# A nanobody against an Acetatifactor helix-turn-helix domain protein

A tryptophan on a helix was the landmark of the site on this target, a helix-turn-helix domain protein from Acetatifactor. Everything said here about binding, structures and outcomes alike, came from computational prediction rather than measurement.

Target sequence: MLSEYRYQSIDPLETGWRLAQLIRQKGYSVKDIQKLLQLSCPQPVYRWIKGQILPSVNHLYNLAGILDVPMGELLVPASETACIIAFERECSRRKRLYAYYLHWRKKAA

Starting nanobody: EVQLVESGGGVVQPGGSLRLSCAASGFTFSPYFMYWYRQAAGIERELIASISRKGLSDYVDSVKGRFTISRDNSENTMYLQMNSLRAEDTGLYYCAAEVRLPNGELISYWGQGTLVTVSS

Numbering runs sequentially along each chain and follows no antibody scheme. The tryptophan, target W17, lay between the acidic D11 and E14 and the polar Q21, R24 and Q25. Each variant was built on and compared with the reference, the best design up to that point.

## 1. Y35M+R53K

The Y35M+R53K variant's predicted grip on the target was far looser than the starting design's. Y35 in CDR1 had hydrogen-bonded to target W17, while R53 in CDR2 formed salt bridges with target D11 and E14. Methionine lacks the hydroxyl, and lysine spans two carboxylates less readily. Either loss could have mattered, but the variant had no reliable pose to inspect.

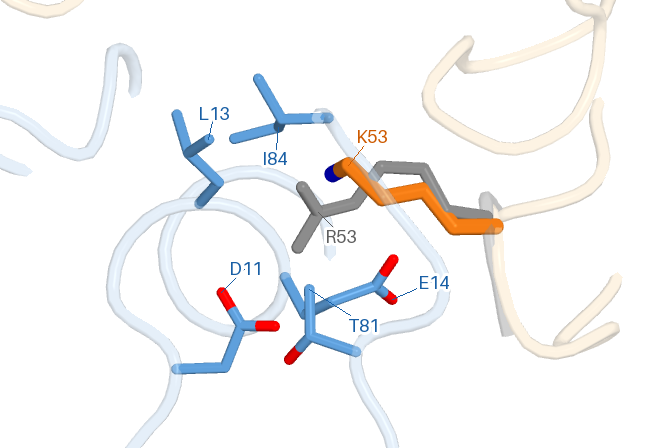
R53K on the earlier pose, with the old side chain gray, the new one orange, and target residues including D11, L13 and E14 blue. Here and below, any dashes link polar atoms that lie close in one sampled model; a bond that most other predictions lack is treated as absent in the text.

## 2. Y59F

For Y59F, predicted binding was about unchanged, and the reference stayed. Y59 in CDR2 had hydrogen-bonded to target R24 through its backbone. In a shifted pose, F59 only grazed target R24 and Q25, suggesting that neither that bond nor the hydroxyl contributed much.

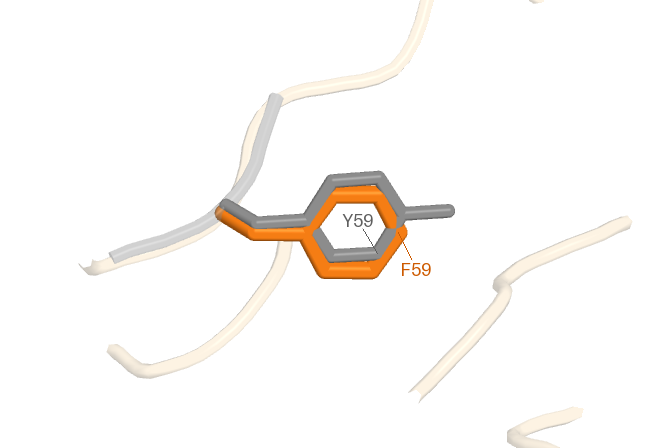
Y59F on the new pose, with no target residue close enough to draw.

## 3. S52F+L101W

With S52F+L101W, the binder was expected to bind far less tightly. S52 in CDR2 had hydrogen-bonded to target E14 and rested against W17, while L101 in CDR3 lay against target Y101 and R105. No dependable pose emerged. Phenylalanine removed a hydroxyl and may have crowded the helix, although its effect was inseparable from that of L101W.

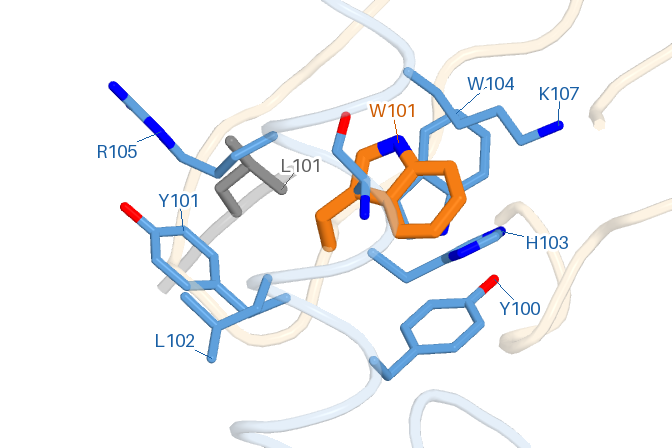
L101W on the earlier pose, near target Y101, W104 and R105.

## 4. F33V+L101M

The modelled grip of F33V+L101M was far looser than the reference's. In CDR1, the F33 ring had covered target L13, E14 and W17, a surface probably too broad for valine. Methionine kept binder position 101 hydrophobic, but the complex could not be placed with confidence, leaving each substitution's share unknown.

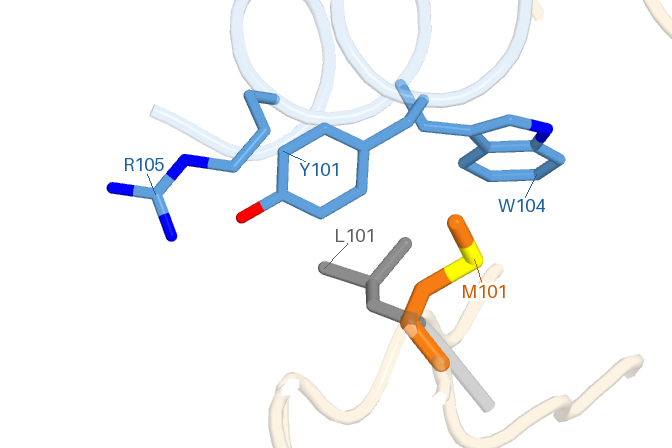
L101M on the earlier pose, beside target Y101, W104 and R105.

## 5. F33L+L101F

For F33L+L101F, the prediction was greatly weakened binding, again without a trustworthy pose. Leucine is larger than valine but still offers no flat aromatic face to target W17. That suggested a need for the ring at binder position 33, though L101 had changed both times.

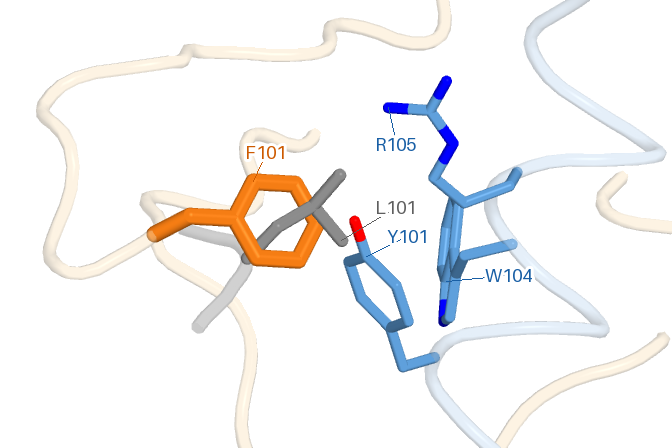
L101F on the earlier pose, beside target Y101, W104 and R105.

## 6. S52M+V99M

With S52M+V99M, the binder was expected to hold much less tightly, and its placement was uncertain. V99 in CDR3 had made no stable target contact, whereas S52 fitted against target E14 and W17. Replacing that small hydrogen-bonding residue was the likelier cause, although M99 could have disturbed its own loop.

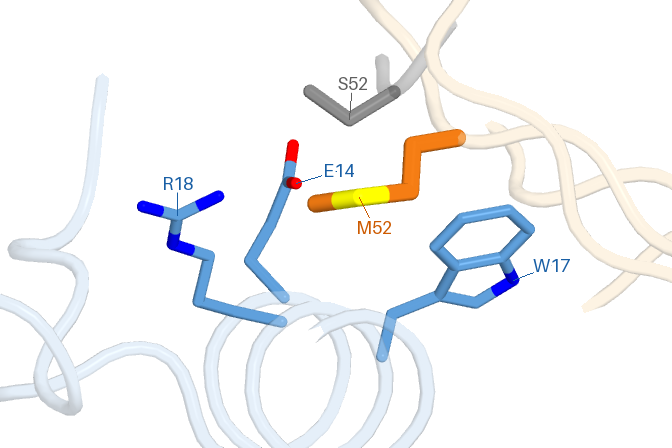
S52M beside target E14, W17 and R18.

## 7. Y35D+I51T

The Y35D+I51T variant's computed grip was far looser, with no credible pose. Aspartate was probably too short to reproduce the bond from Y35 to target W17. I51 in CDR2 had only brushed that tryptophan, but a polar replacement might have unsettled the nanobody's own packing.

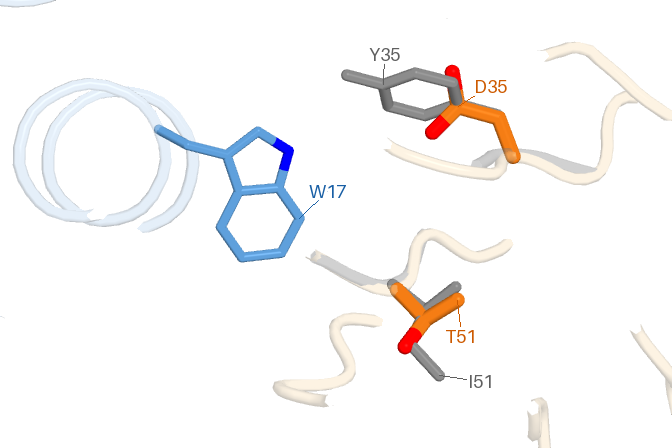
Y35D+I51T on the earlier pose, with target W17.

## 8. S50V+L101R

Predicted binding for S50V+L101R was greatly weakened relative to the reference. Valine could not keep the side-chain hydrogen bond from S50 in CDR2 to target Q21, and arginine put positive charge where L101 had met target R105. Both were plausible penalties, but no reliable pose distinguished them.

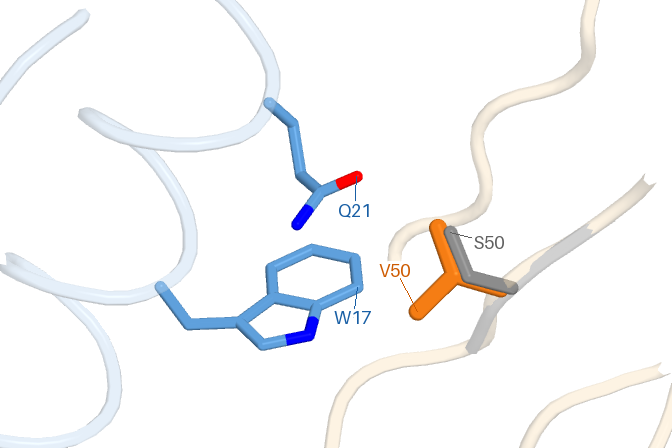
S50V on the earlier pose, near target W17 and Q21.

## 9. S30E+V99I

With S30E+V99I, the binder was expected to bind more tightly, and this variant became the reference. The pose shifted, and E30 in CDR1 leaned on target C83, which serine had scarcely reached. I99, like valine, made no lasting target contact. The longer glutamate or an indirect effect on CDR3 could have helped.

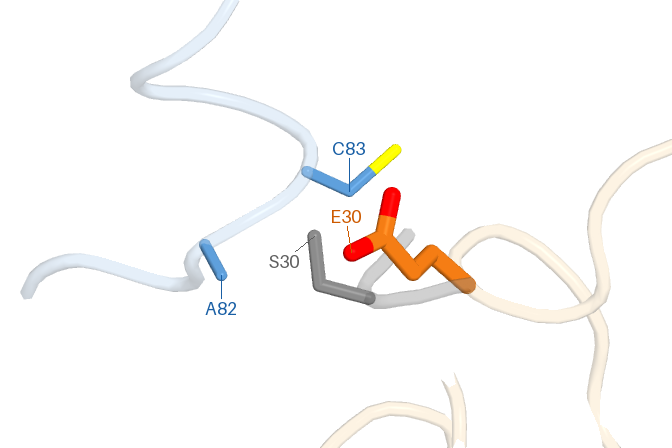
S30E beside target A82 and C83.

## 10. Y59F

On the new reference, Y59F left the predicted grip neither appreciably tighter nor looser, and it was not kept. The pose moved, but both rings merely skimmed target R24, again suggesting a dispensable hydroxyl.

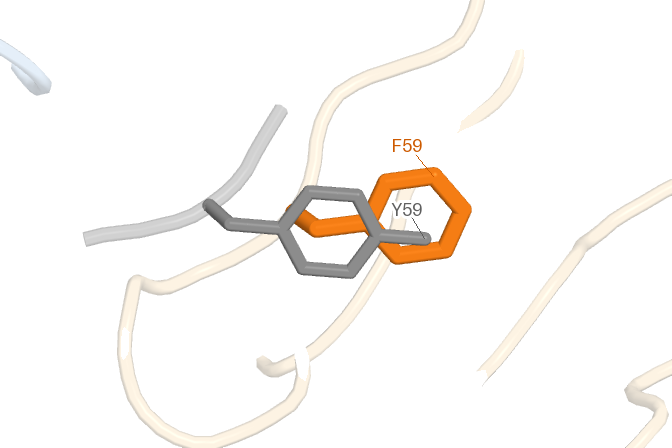
Y59F, with no target residue near enough to be shown.

## 11. E30S+R100Y

For E30S+R100Y, predicted binding improved, and both substitutions were carried forward. Restoring S30 gave up the contact with target C83. R100 in CDR3 had touched target L13 and hydrogen-bonded to the K50 backbone; Y100 instead lay against that lysine. As the pose shifted, binder L56 gained contact with target W17. A neutral ring may suit a lysine neighbour better than another positive charge, though R100Y was not tested alone.

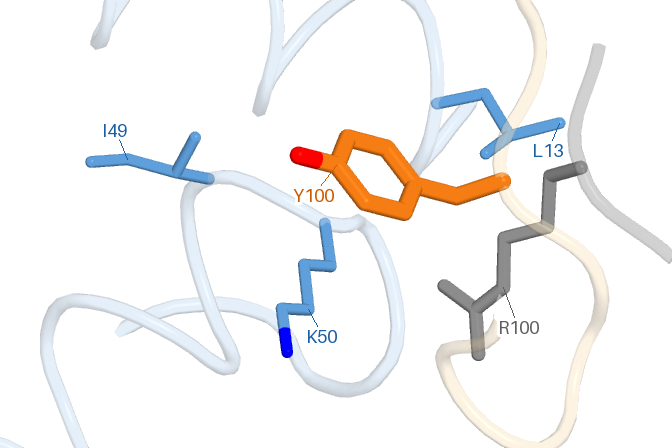
R100Y on the new pose, with target L13, I49 and K50.

## 12. L56V

With L56V, the binder was expected to bind less tightly. L56 in CDR2 had spanned target W17 and V76, whereas the shorter valine reached only W17. The shifted pose added a hydrogen bond from binder T28 to target E88 and contact between binder P31 and target T81, apparently without making up the difference.

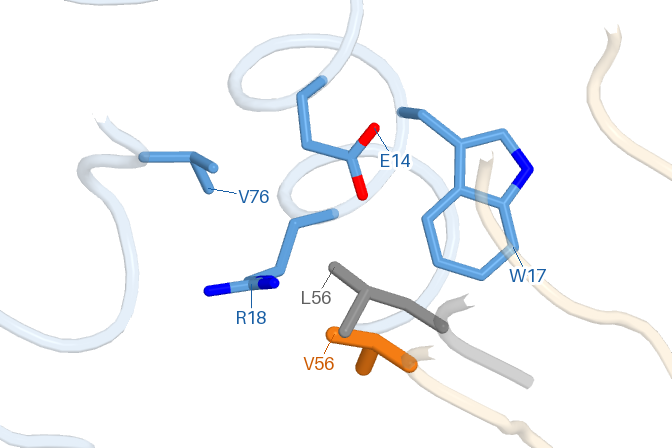
L56V among target E14, W17, R18 and V76.

## 13. K54I+L56N

The predicted grip of K54I+L56N was about the same as that of the reference, which was retained. In a shifted pose, I54 in CDR2 kept its packing and backbone bond with target E14, but lost lysine's contact with target V76 and bond to the P77 backbone. N56 hardly reached target E14 and W17. The contacts did not explain why these losses were tolerated when L56V was not.

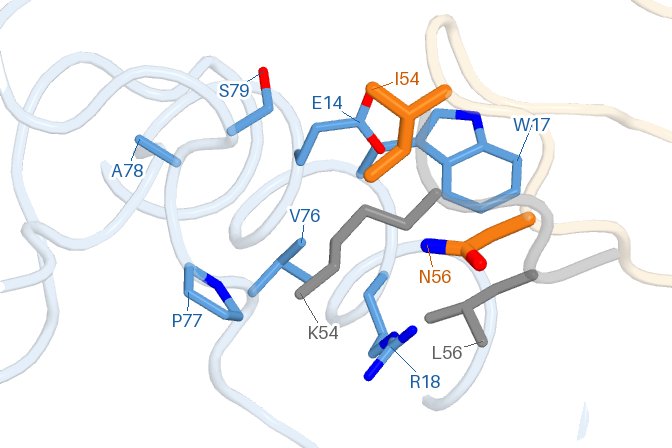
K54I+L56N near target E14, W17, V76 and P77.

## 14. P31S

For P31S, the prediction was improved binding, making this variant the reference. P31 in CDR1 had rested on target F87, while serine held no consistent contact in the shifted pose. No new contact at this position explained the gain; freeing the backbone from proline's constraint may have let the loop settle better.

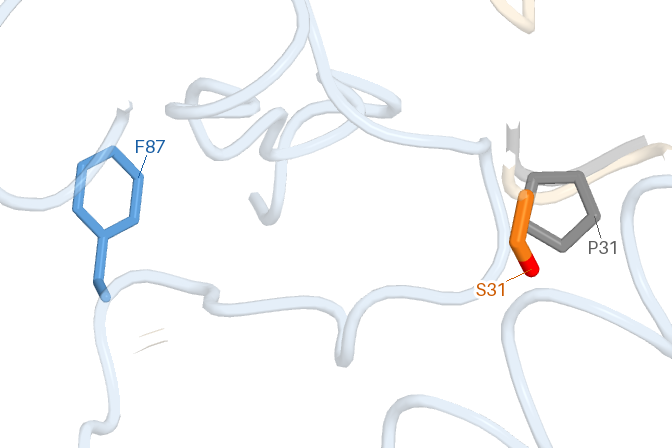
P31S with target F87.

## 15. K54R+Y100A

With K54R+Y100A, the binder was expected to hold less tightly. R54 kept the bond to the target P77 backbone and reached S79, but lost its own backbone bond to target E14. A100 still touched target K50, to which binder G104 gained a backbone hydrogen bond. Either the missing ring or the lost bond could have been responsible.

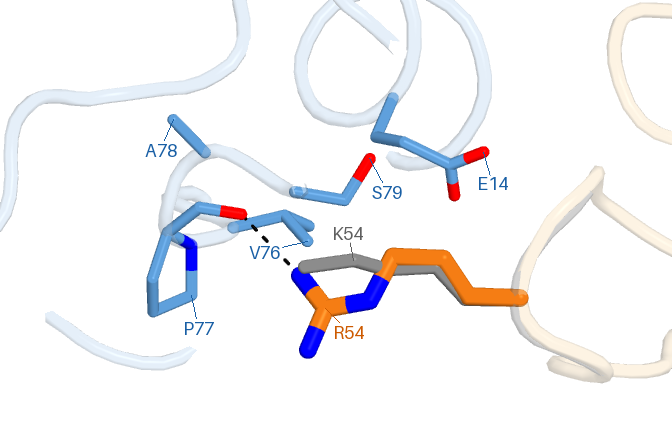
K54R on the new pose, near target E14, P77 and S79.

## 16. Y100E

The Y100E variant's modelled grip was far looser, and it had no convincing pose. Glutamate might have seemed a natural partner for target K50, but tyrosine had been packing against that residue. The position probably favored nonpolar contact over charge pairing.

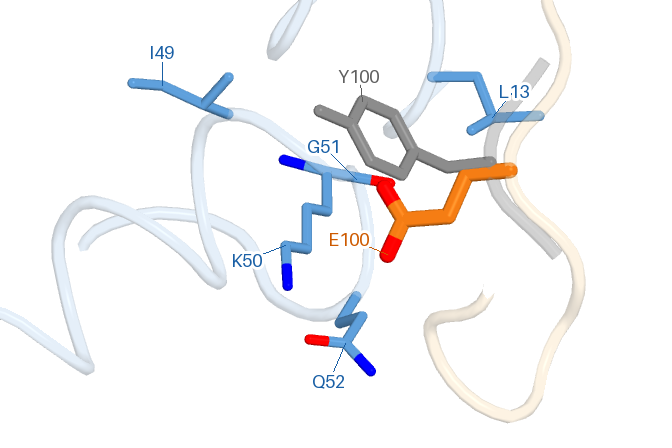
Y100E on the earlier pose, near target L13, I49, K50 and Q52.

## The best design and what the target favored

The best design was variant 14, carrying P31S+V99I+R100Y. Its predicted binding was far better than the start's, and its interface was modelled with moderate confidence.

Final nanobody: EVQLVESGGGVVQPGGSLRLSCAASGFTFSSYFMYWYRQAAGIERELIASISRKGLSDYVDSVKGRFTISRDNSENTMYLQMNSLRAEDTGLYYCAAEIYLPNGELISYWGQGTLVTVSS

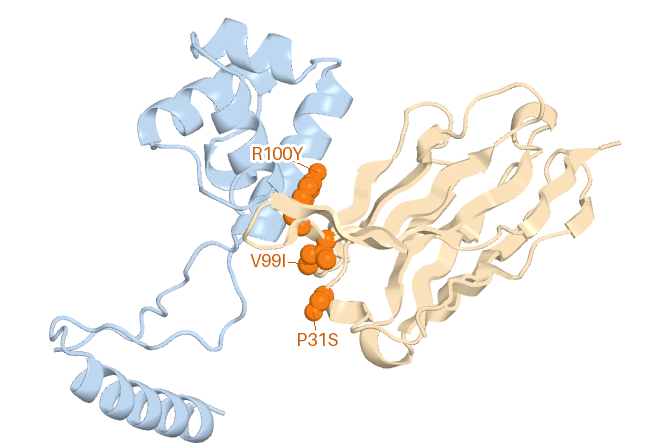
The final complex, with the target pale blue, the binder pale orange and the side chains that differ from the start as orange spheres.

The predictions favored a conserved core along the target's W17 helix. Binder F33 supplied an aromatic face, and Y35 a hydrogen bond to the tryptophan. The small hydroxyl residues S50 and S52 bonded to target Q21 and E14, respectively. Binder R53 paired with target D11 and E14, and binder D58, never varied, with target R24. Every variant altering F33, Y35, S50, S52, R53 or L101 fared far worse, although each carried two substitutions.

Around that core, the predictions favored serine over proline at binder position 31, leucine over valine at 56, and tyrosine at 100 against target K50, while position 59 accepted either ring tried. They argued against glutamate at 100 and, less directly, against bulk at 52, loss of the hydroxyl at 50, and loss of the rings at 33 and 35.